# Editing a minibinder against an IclR family regulator

The target was an IclR family transcriptional regulator domain-containing protein from Pseudomonadota, and the sequence used may represent one domain of it. The binding site lay mainly on surface loops, with neighbouring strands along its edge. Every structure and binding outcome here was computed, and none came from an experiment.

Target sequence: MRKSGLKKAAPEKAAKRKKPAARSERVNSLARGLEVLLAFGRQGEPMTITDMALATGMPAAAARRMLLTLTDLGYVEQRGKRFQIGVRVLDLGYAYLASMPLWQIVQPVTERISQQFDVASSAAVLDGTDIVLVVRANNRQPSSVLVSTGTRQPAHVTAMGRVLLAHQEPAMLERILDRVAFTAFTPQSVKDRRQLEKILAEVRRQDYAIVDEEMEFGLRAIAVPLRNRRGEVVAALNAAGHKKLLDLKTLEAEILPAMIEAARQISAHIGS

Starting binder, 66 residues: MRYRRFYDRSYRLRHFHRRDGATPAQRRAALRAGRALVRELADSDDEQERFQREQMLKAIRRLERS

Predicted complex (target, then binder):
Amino acid sequence: MRKSGLKKAAPEKAAKRKKPAARSERVNSLARGLEVLLAFGRQGEPMTITDMALATGMPAAAARRMLLTLTDLGYVEQRGKRFQIGVRVLDLGYAYLASMPLWQIVQPVTERISQQFDVASSAAVLDGTDIVLVVRANNRQPSSVLVSTGTRQPAHVTAMGRVLLAHQEPAMLERILDRVAFTAFTPQSVKDRRQLEKILAEVRRQDYAIVDEEMEFGLRAIAVPLRNRRGEVVAALNAAGHKKLLDLKTLEAEILPAMIEAARQISAHIGS
Amino acid sequence: MRYRRFYDRSYRLRHFHRRDGATPAQRRAALRAGRALVRELADSDDEQERFQREQMLKAIRRLERS
């Protein structure tokens, strides 16, 4: 039995989250405030101060200060002893979208691909070991740009993720791959880093990626890079559907050429 | 979204034992969340959910042994 738990200190040590190569200018209260906001998405229900302290690992006094501050700023709403995320947090998402005209150009392209091939189409960026979907079109839904913002998927089992990973600088790719959890979503999911590295080398050479049932049973997807004027990959574009309706030869023969052309058209409209 | 919850909970179980000072309370919370998902999926006829349940059980057992 370990005796280290006999100290009466709050779980403050776990809440610090600092790394040994630390930047001395980190503001811990800002980091804690953002952790509190993110915890609401994982919980799904209104939370007490105690619930928040447990979810984030910070002391209850710190969780209280964060929640009250965020409530005062309008990002959190309080009803009795419970807190929930407030609509004002959407201003942060809008600030991102408004700063990047790319997504206004890409949204109608995803709609056209979705309609033309009866598939879902999305565009995403890389963030650590995840992709973040920014725009999406489904063949049965009107445009829902705001509702798709922030959806995360693991990069290593997605076509868009593989395109984005394949075009990272080598040193950055190494750091990302060190952090990948090779979770098996299906029996077909890529098993380990060595297998993924071989896949990424082929993606880099051919400039597109196809995944077949790696994230979800029956799901097939193809993705291409989106490049700015300087030739840098800044996002990825996909088409995805069920294997019963989306034969692999059709993906390569019909959908891939259309997506390459769509990506070229998007690149012509992206400024530097 | 079924696999977002699976992914998030599996991720936490698999990365819990990093050296950055995770607490016993966080360990218990991660295990409780993982077990709750296993129970939620216990009688699923869906092949994806049955596979996810099996993978979650493996992650729970790995953490319990550490």

At the start, Phe6 and Tyr7 in the binder's first helix leaned on target Phe185 and nearby residues. From the third helix, Gln48 and Phe51 met the target loops carrying Phe185 and Phe217. Each variant was made from, and compared with, the best design up to that point, called the working design.

## Variant 1: G21F + E47F

Binder Gly21, in a loop, had no lasting target contact, while Glu47 in the third helix rested against target Phe217. Replacing both with phenylalanine caused a large predicted loss, and the edits were dropped.

No reliable pose emerged, so contacts could not explain the result. Losing a flexible glycine or exposing bulky rings may have been responsible.

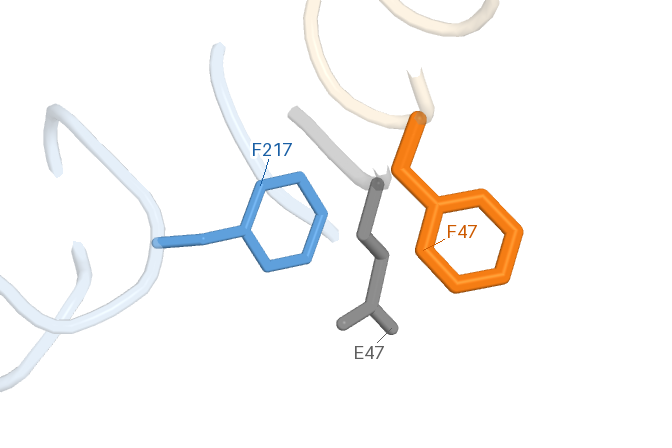
E47F is shown beside target Phe217, with the old side chain gray, the new one orange and the target blue. Here and below, any dashes link polar atoms that lie close in one sampled model; only those that persist from model to model count as bonds in the text.

## Variant 2: F6Y + R14D

In the binder's first helix, Phe6 lay against target Thr183 and Phe185, and Arg14 only grazed target residues 181 to 183. Predicted affinity increased, and this variant became the working design.

Tyr6 kept the ring contacts and added a hydrogen bond to the backbone of target Ala184. The pose shifted: binder Tyr7 reached Thr183 and Gln52 bonded to the Phe185 backbone, while Phe51 left Phe217. A hydroxyl suits a loop with accessible backbone, although R14D may also have contributed.

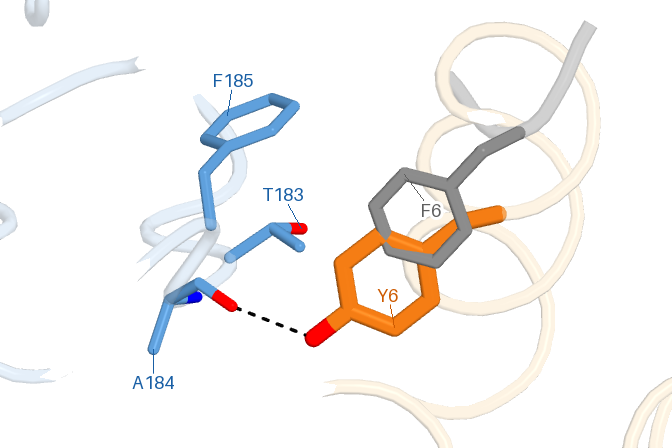
F6Y is shown with target Thr183, Ala184 and Phe185.

## Variant 3: M1R + Y7F

The binder's terminal Met1 had no stable partner, whereas Tyr7 touched target His156, Ala181, Thr183 and Phe185. The variant scored below the working design and was set aside.

Arg1 found no partner either, and Phe7 sat against target Pro154, Thr183 and Phe185. Binder Ser10 lost its contact with Thr183, and Gln52 its hydrogen bond. The tyrosine hydroxyl may have helped seat the helix, but its removal was not separated from M1R.

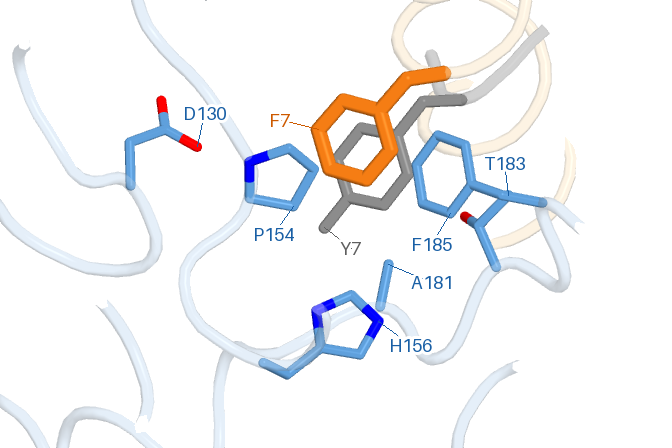
Y7F appears among target Asp130, Pro154, His156, Ala181, Thr183 and Phe185.

## Variant 4: Q48T + F51M

Binder Gln48 hydrogen-bonded to the backbone of target Phe185, Met215 and Phe217, while Phe51 covered the target loop from Ala184 to Pro187. Predicted affinity decreased sharply, and neither edit was kept.

The binder could not be placed with confidence. Threonine was plausibly too short to bridge the loops, and methionine lacked the ring's flat face.

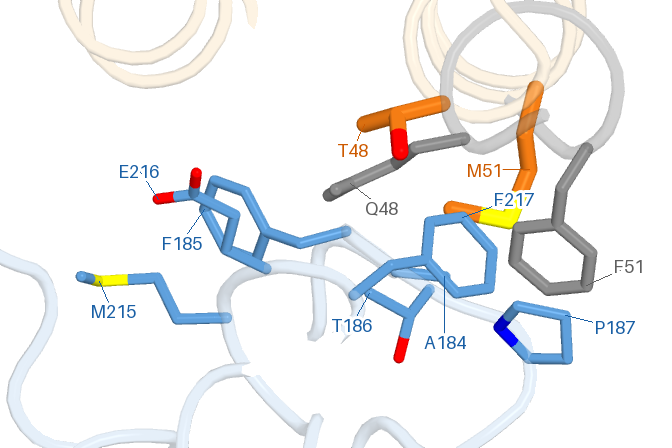
Q48T + F51M is shown with target Ala184 to Pro187 and Met215 to Phe217.

## Variant 5: Y7E

This edit put a carboxylate where binder Tyr7 had met target His156, Ala181, Thr183 and Phe185. A predicted loss followed, so tyrosine stayed.

The binder adopted a different pose, with Glu7 only brushing target Thr151, Arg152 and Gln153. A charged, flexible side chain probably could not replace the ring's packing.

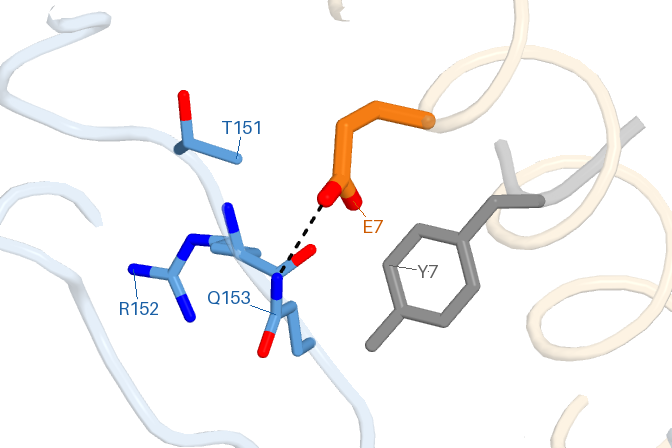
Y7E is shown near target Thr151, Arg152 and Gln153, with the old binder laid onto the new pose.

## Variant 6: Q48W

Binder Gln48, which linked the target loops through their backbones and touched Glu216 and Phe217, became tryptophan. Predicted affinity decreased, and glutamine was retained.

In a shifted pose, Trp48 still touched those residues and bonded to the target Phe185 backbone, but the bonds to Met215 and Phe217 were gone. Glutamine's amide both donates and accepts hydrogen bonds, which likely suited this junction better than a bulky ring with a lone donor.

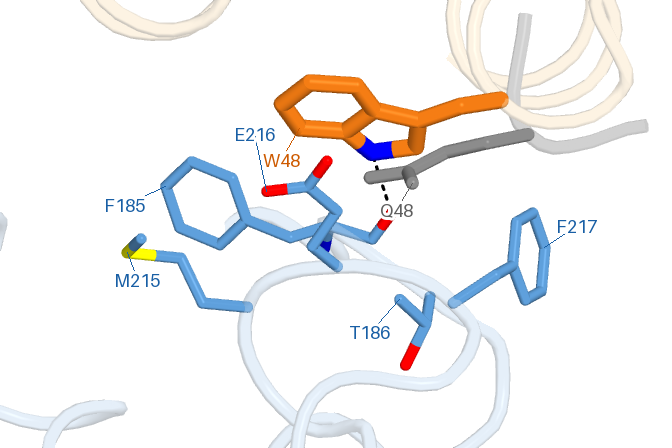
Q48W appears with target Phe185, Thr186, Met215, Glu216 and Phe217.

## Variant 7: Q52M + Q55E

In the binder's third helix, Gln52 bonded to the backbone of target Phe185, and Gln55 rested on Ala184. The pair gave a predicted gain and entered the working design.

Met52 made only glancing contact with Phe185, Glu55 stayed on Ala184, and binder Tyr3 gained contact with target Glu216. These contacts did not readily explain the gain, though they suggested that the Gln52 hydrogen bond was dispensable.

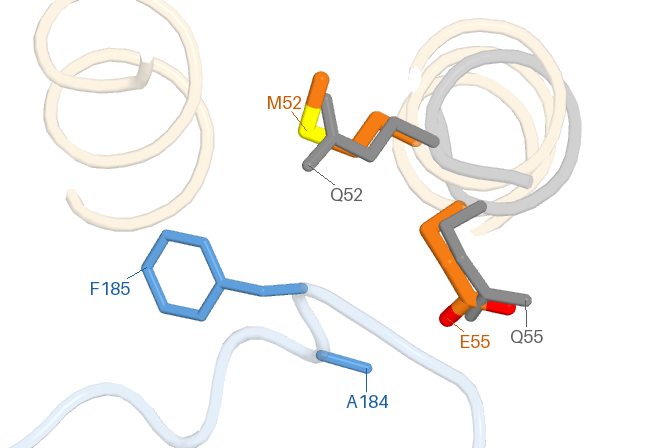
Q52M + Q55E is shown beside target Ala184 and Phe185.

## Variant 8: Y3L

Tyr3, in the binder's opening loop, touched target Met215 and Glu216. With leucine there, predicted affinity was essentially unchanged, and the edit was not adopted.

Leu3 kept only the Glu216 contact, suggesting that the ring's contact with Met215 added little.

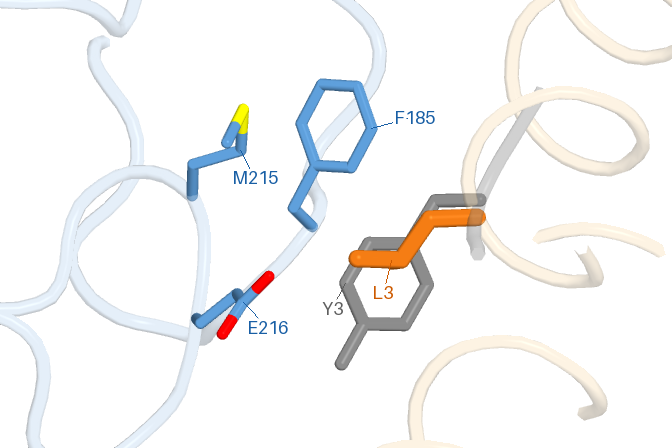
Y3L is shown with target Phe185, Met215 and Glu216.

## Variant 9: F51I

Isoleucine replaced binder Phe51, whose ring spanned target Ala184, Phe185, Thr186 and Pro187. This variant scored below the working design and was discarded.

Ile51 touched only target Pro187 and Phe217. Elsewhere, some packing was lost, and binder Arg12 and Arg19 approached the like-charged target Arg42 and Arg179, although binder Arg18 gained a bond to the Asp178 backbone. The smaller, branched side chain apparently covered too little of the loop.

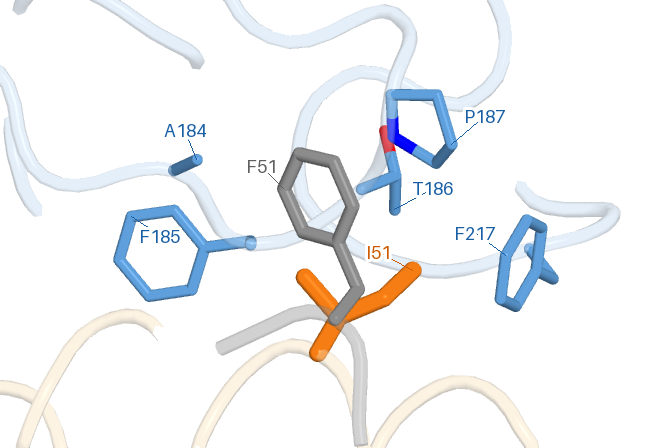
F51I appears with target Ala184 to Pro187 and Phe217.

## Variant 10: Y7I

Binder Tyr7 now nestled against target Pro154, His156, Thr183 and Phe185. Changing it to isoleucine produced a large predicted loss, and the working design stood.

Ile7 retained Pro154 and Phe185 but no longer reached His156 or Thr183. Hydrophobicity alone seemed insufficient here, and tyrosine's length, flat ring and polar tip may all have mattered.

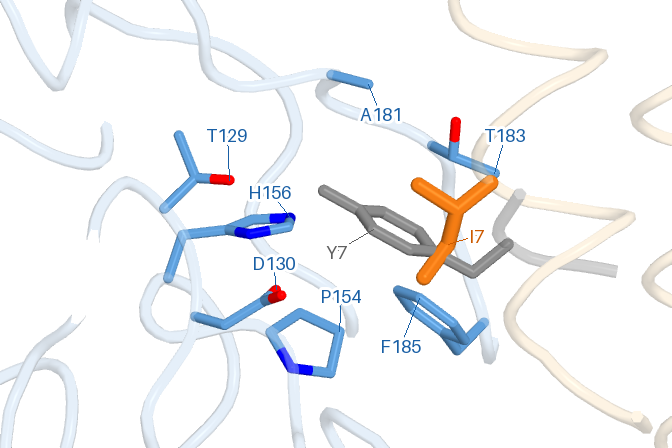
Y7I is shown among target residues including Pro154, His156, Thr183 and Phe185.

## Variant 11: Y3L + E47P

Binder Tyr3 lay against target Met215 and Glu216, and Glu47 against Phe217. The variant scored about level with the working design and was not carried forward.

Leu3 held on to Glu216, Pro47 only skimmed Phe217, and binder Tyr6 gained packing against target Ala184. Since Y3L alone had been neutral, the Glu47 contact was probably of modest value.

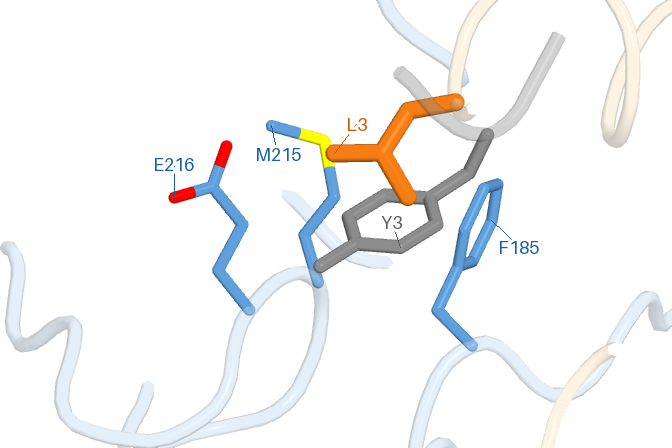
Y3L appears beside target Phe185, Met215 and Glu216.

## Variant 12: Y11K

Tyr11, in the binder's first helix, leaned on target Ala181. With lysine in its place, predicted affinity increased, and the edit joined the working design.

Lys11 formed a salt bridge with target Asp130. Along the same helix, hydrogen bonds appeared from Tyr7 to target Asp130, Ser10 to Thr183 and Arg18 to the Asp178 backbone, while Tyr7 left His156. Pairing opposite charges likely offered more than a ring against alanine, and may have settled the whole helix.

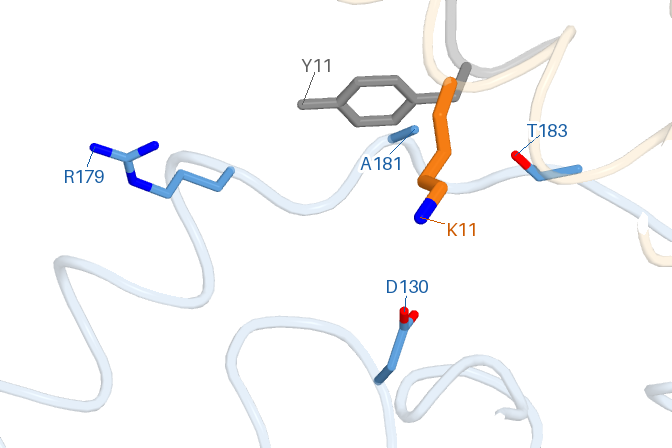
Y11K is shown with target Asp130, Arg179, Ala181 and Thr183.

## Variant 13: Y3L + R53A

Binder Tyr3 now touched target Phe185 and Glu216, while Arg53 in the third helix had no persistent partner. There was no clear predicted gain or loss, so neither edit was kept.

Leu3 contacted Glu216, and Ala53 remained unengaged. The arginine apparently contributed little to the interface.

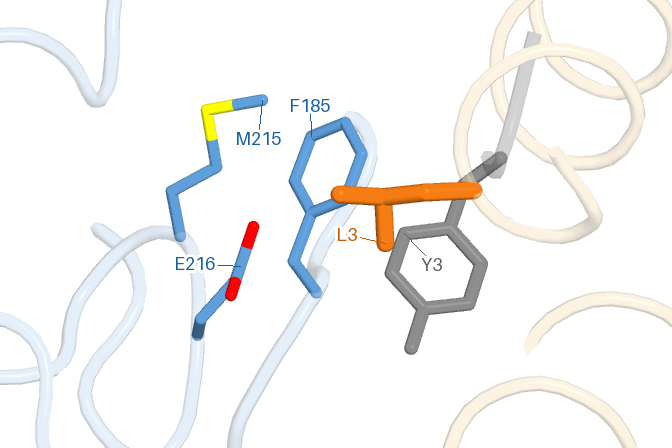
Y3L is drawn near target Phe185, Met215 and Glu216.

## Variant 14: Y3L

Here the only edit was leucine for binder Tyr3, against target Phe185 and Glu216. Predicted affinity held roughly steady, and tyrosine remained.

Leu3 preserved both contacts, so this position did not appear to need an aromatic ring.

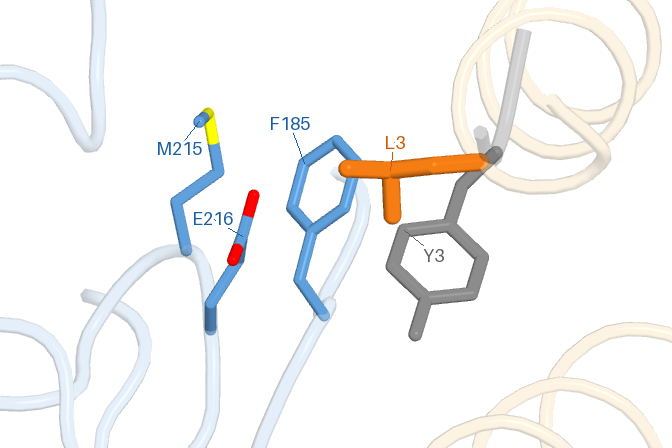
Target Phe185, Met215 and Glu216 are shown with Y3L.

## Variant 15: R5L + D8L

Neither Arg5 nor Asp8, in the binder's first helix, consistently touched the target. Converting both to leucine brought a predicted loss, and the charged residues stayed.

Each leucine made only faint contact with target Arg42, which explained little. Exposed nonpolar side chains, or lost charge interactions within the binder, might have carried the cost.

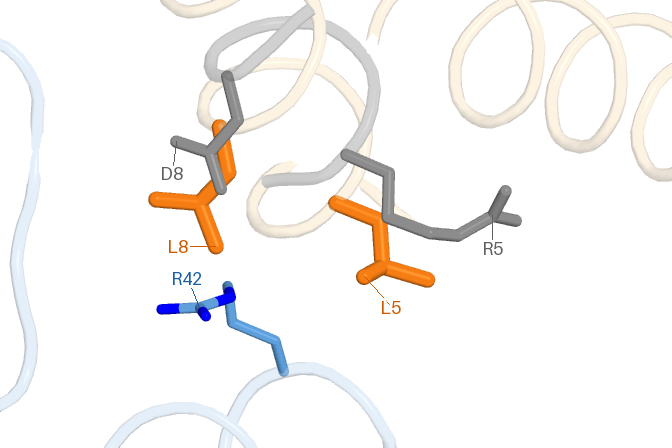
R5L + D8L is shown with target Arg42.

## Variant 16: Y6L + Y7M

Binder Tyr6 and Tyr7 both pressed against target Thr183 and Phe185. Tyr6 also bonded to the Ala184 backbone, while Tyr7 bonded to Asp130 and touched Pro154. The variant scored far below the working design and was dropped.

The pose shifted, leaving Leu6 on target Glu216 and Met7 without a stable contact. Binder Ser10 lost its hold on Thr183, which bonded to binder Asp14 instead. Removing both rings probably unseated the helix.

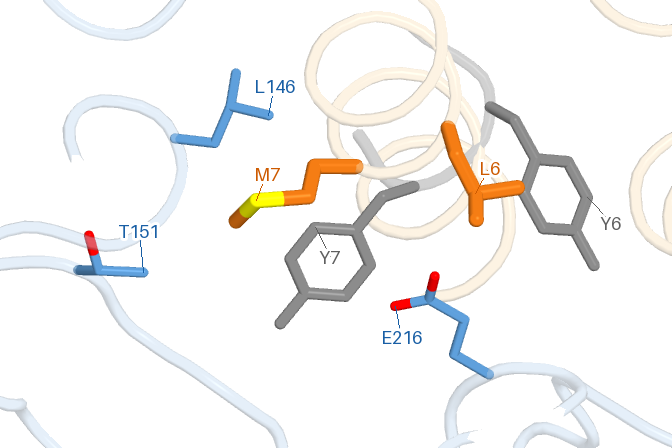
Y6L + Y7M is shown with target Leu146, Thr151 and Glu216, with the old binder laid onto the new pose.

## Variant 17: Y6F + R18H

In the binder's first helix, Tyr6 bonded to the backbone of target Ala184, and Arg18 to that of Asp178 and Val180. Predicted affinity decreased, leaving the working design in place.

Phe6 still lay on target Thr183 and Phe185 but lacked the hydrogen bond, and His18 made no lasting contact. Binder Tyr7 and Ser10 lost interactions with Thr183, and Arg12 neared target Arg42. The missing backbone bonds were a likely cause, though neither edit was isolated.

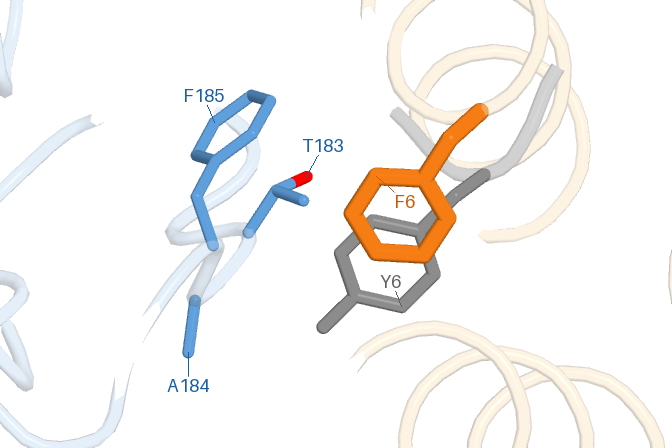
Y6F appears with target Thr183, Ala184 and Phe185.

## The final design: F6Y + Y11K + R14D + Q52M + Q55E

The best design overall was variant 12, which included the edits from variants 2 and 7. Its predicted affinity was far above that of the start, and its interface was modelled with confidence.

Final binder: MRYRRYYDRSKRLDHFHRRDGATPAQRRAALRAGRALVRELADSDDEQERFMREEMLKAIRRLERS

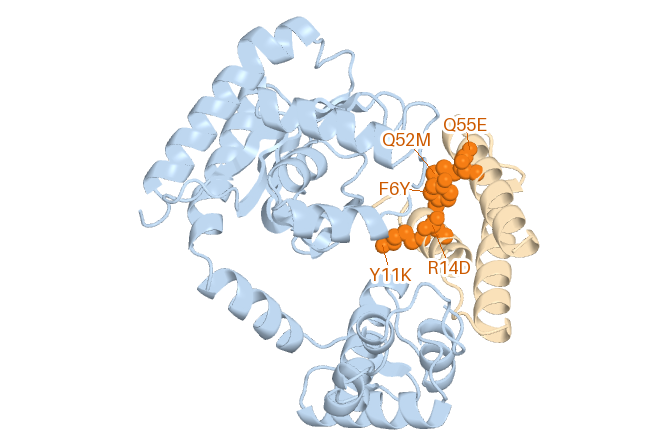
The final complex shows the target in pale blue and the binder in pale orange, with side chains that differ from the start as orange spheres.

## What this target wants from a binder

The predictions favored aromatic rings around the target loop from Thr183 to Pro187, supported by hydrogen bonds to backbone. In the binder's first helix, that meant tyrosines at positions 6 and 7 and a positive side chain at 11, facing target Asp130. Binder Ser10 and Arg18 added polar contacts. In the third helix, the predictions favored glutamine's amide at 48 to bridge the target loops, and phenylalanine's broad ring at 51.

Binder positions 3, 47 and 53 tolerated leucine, proline and alanine, respectively. Asp14, Met52 and Glu55 arrived in paired edits, so their separate value remained unknown.

The predictions argued against swapping the central rings for aliphatic or acidic side chains and against replacing Gln48. They also discouraged adding hydrophobic bulk at the margins, as in G21F + E47F and R5L + D8L.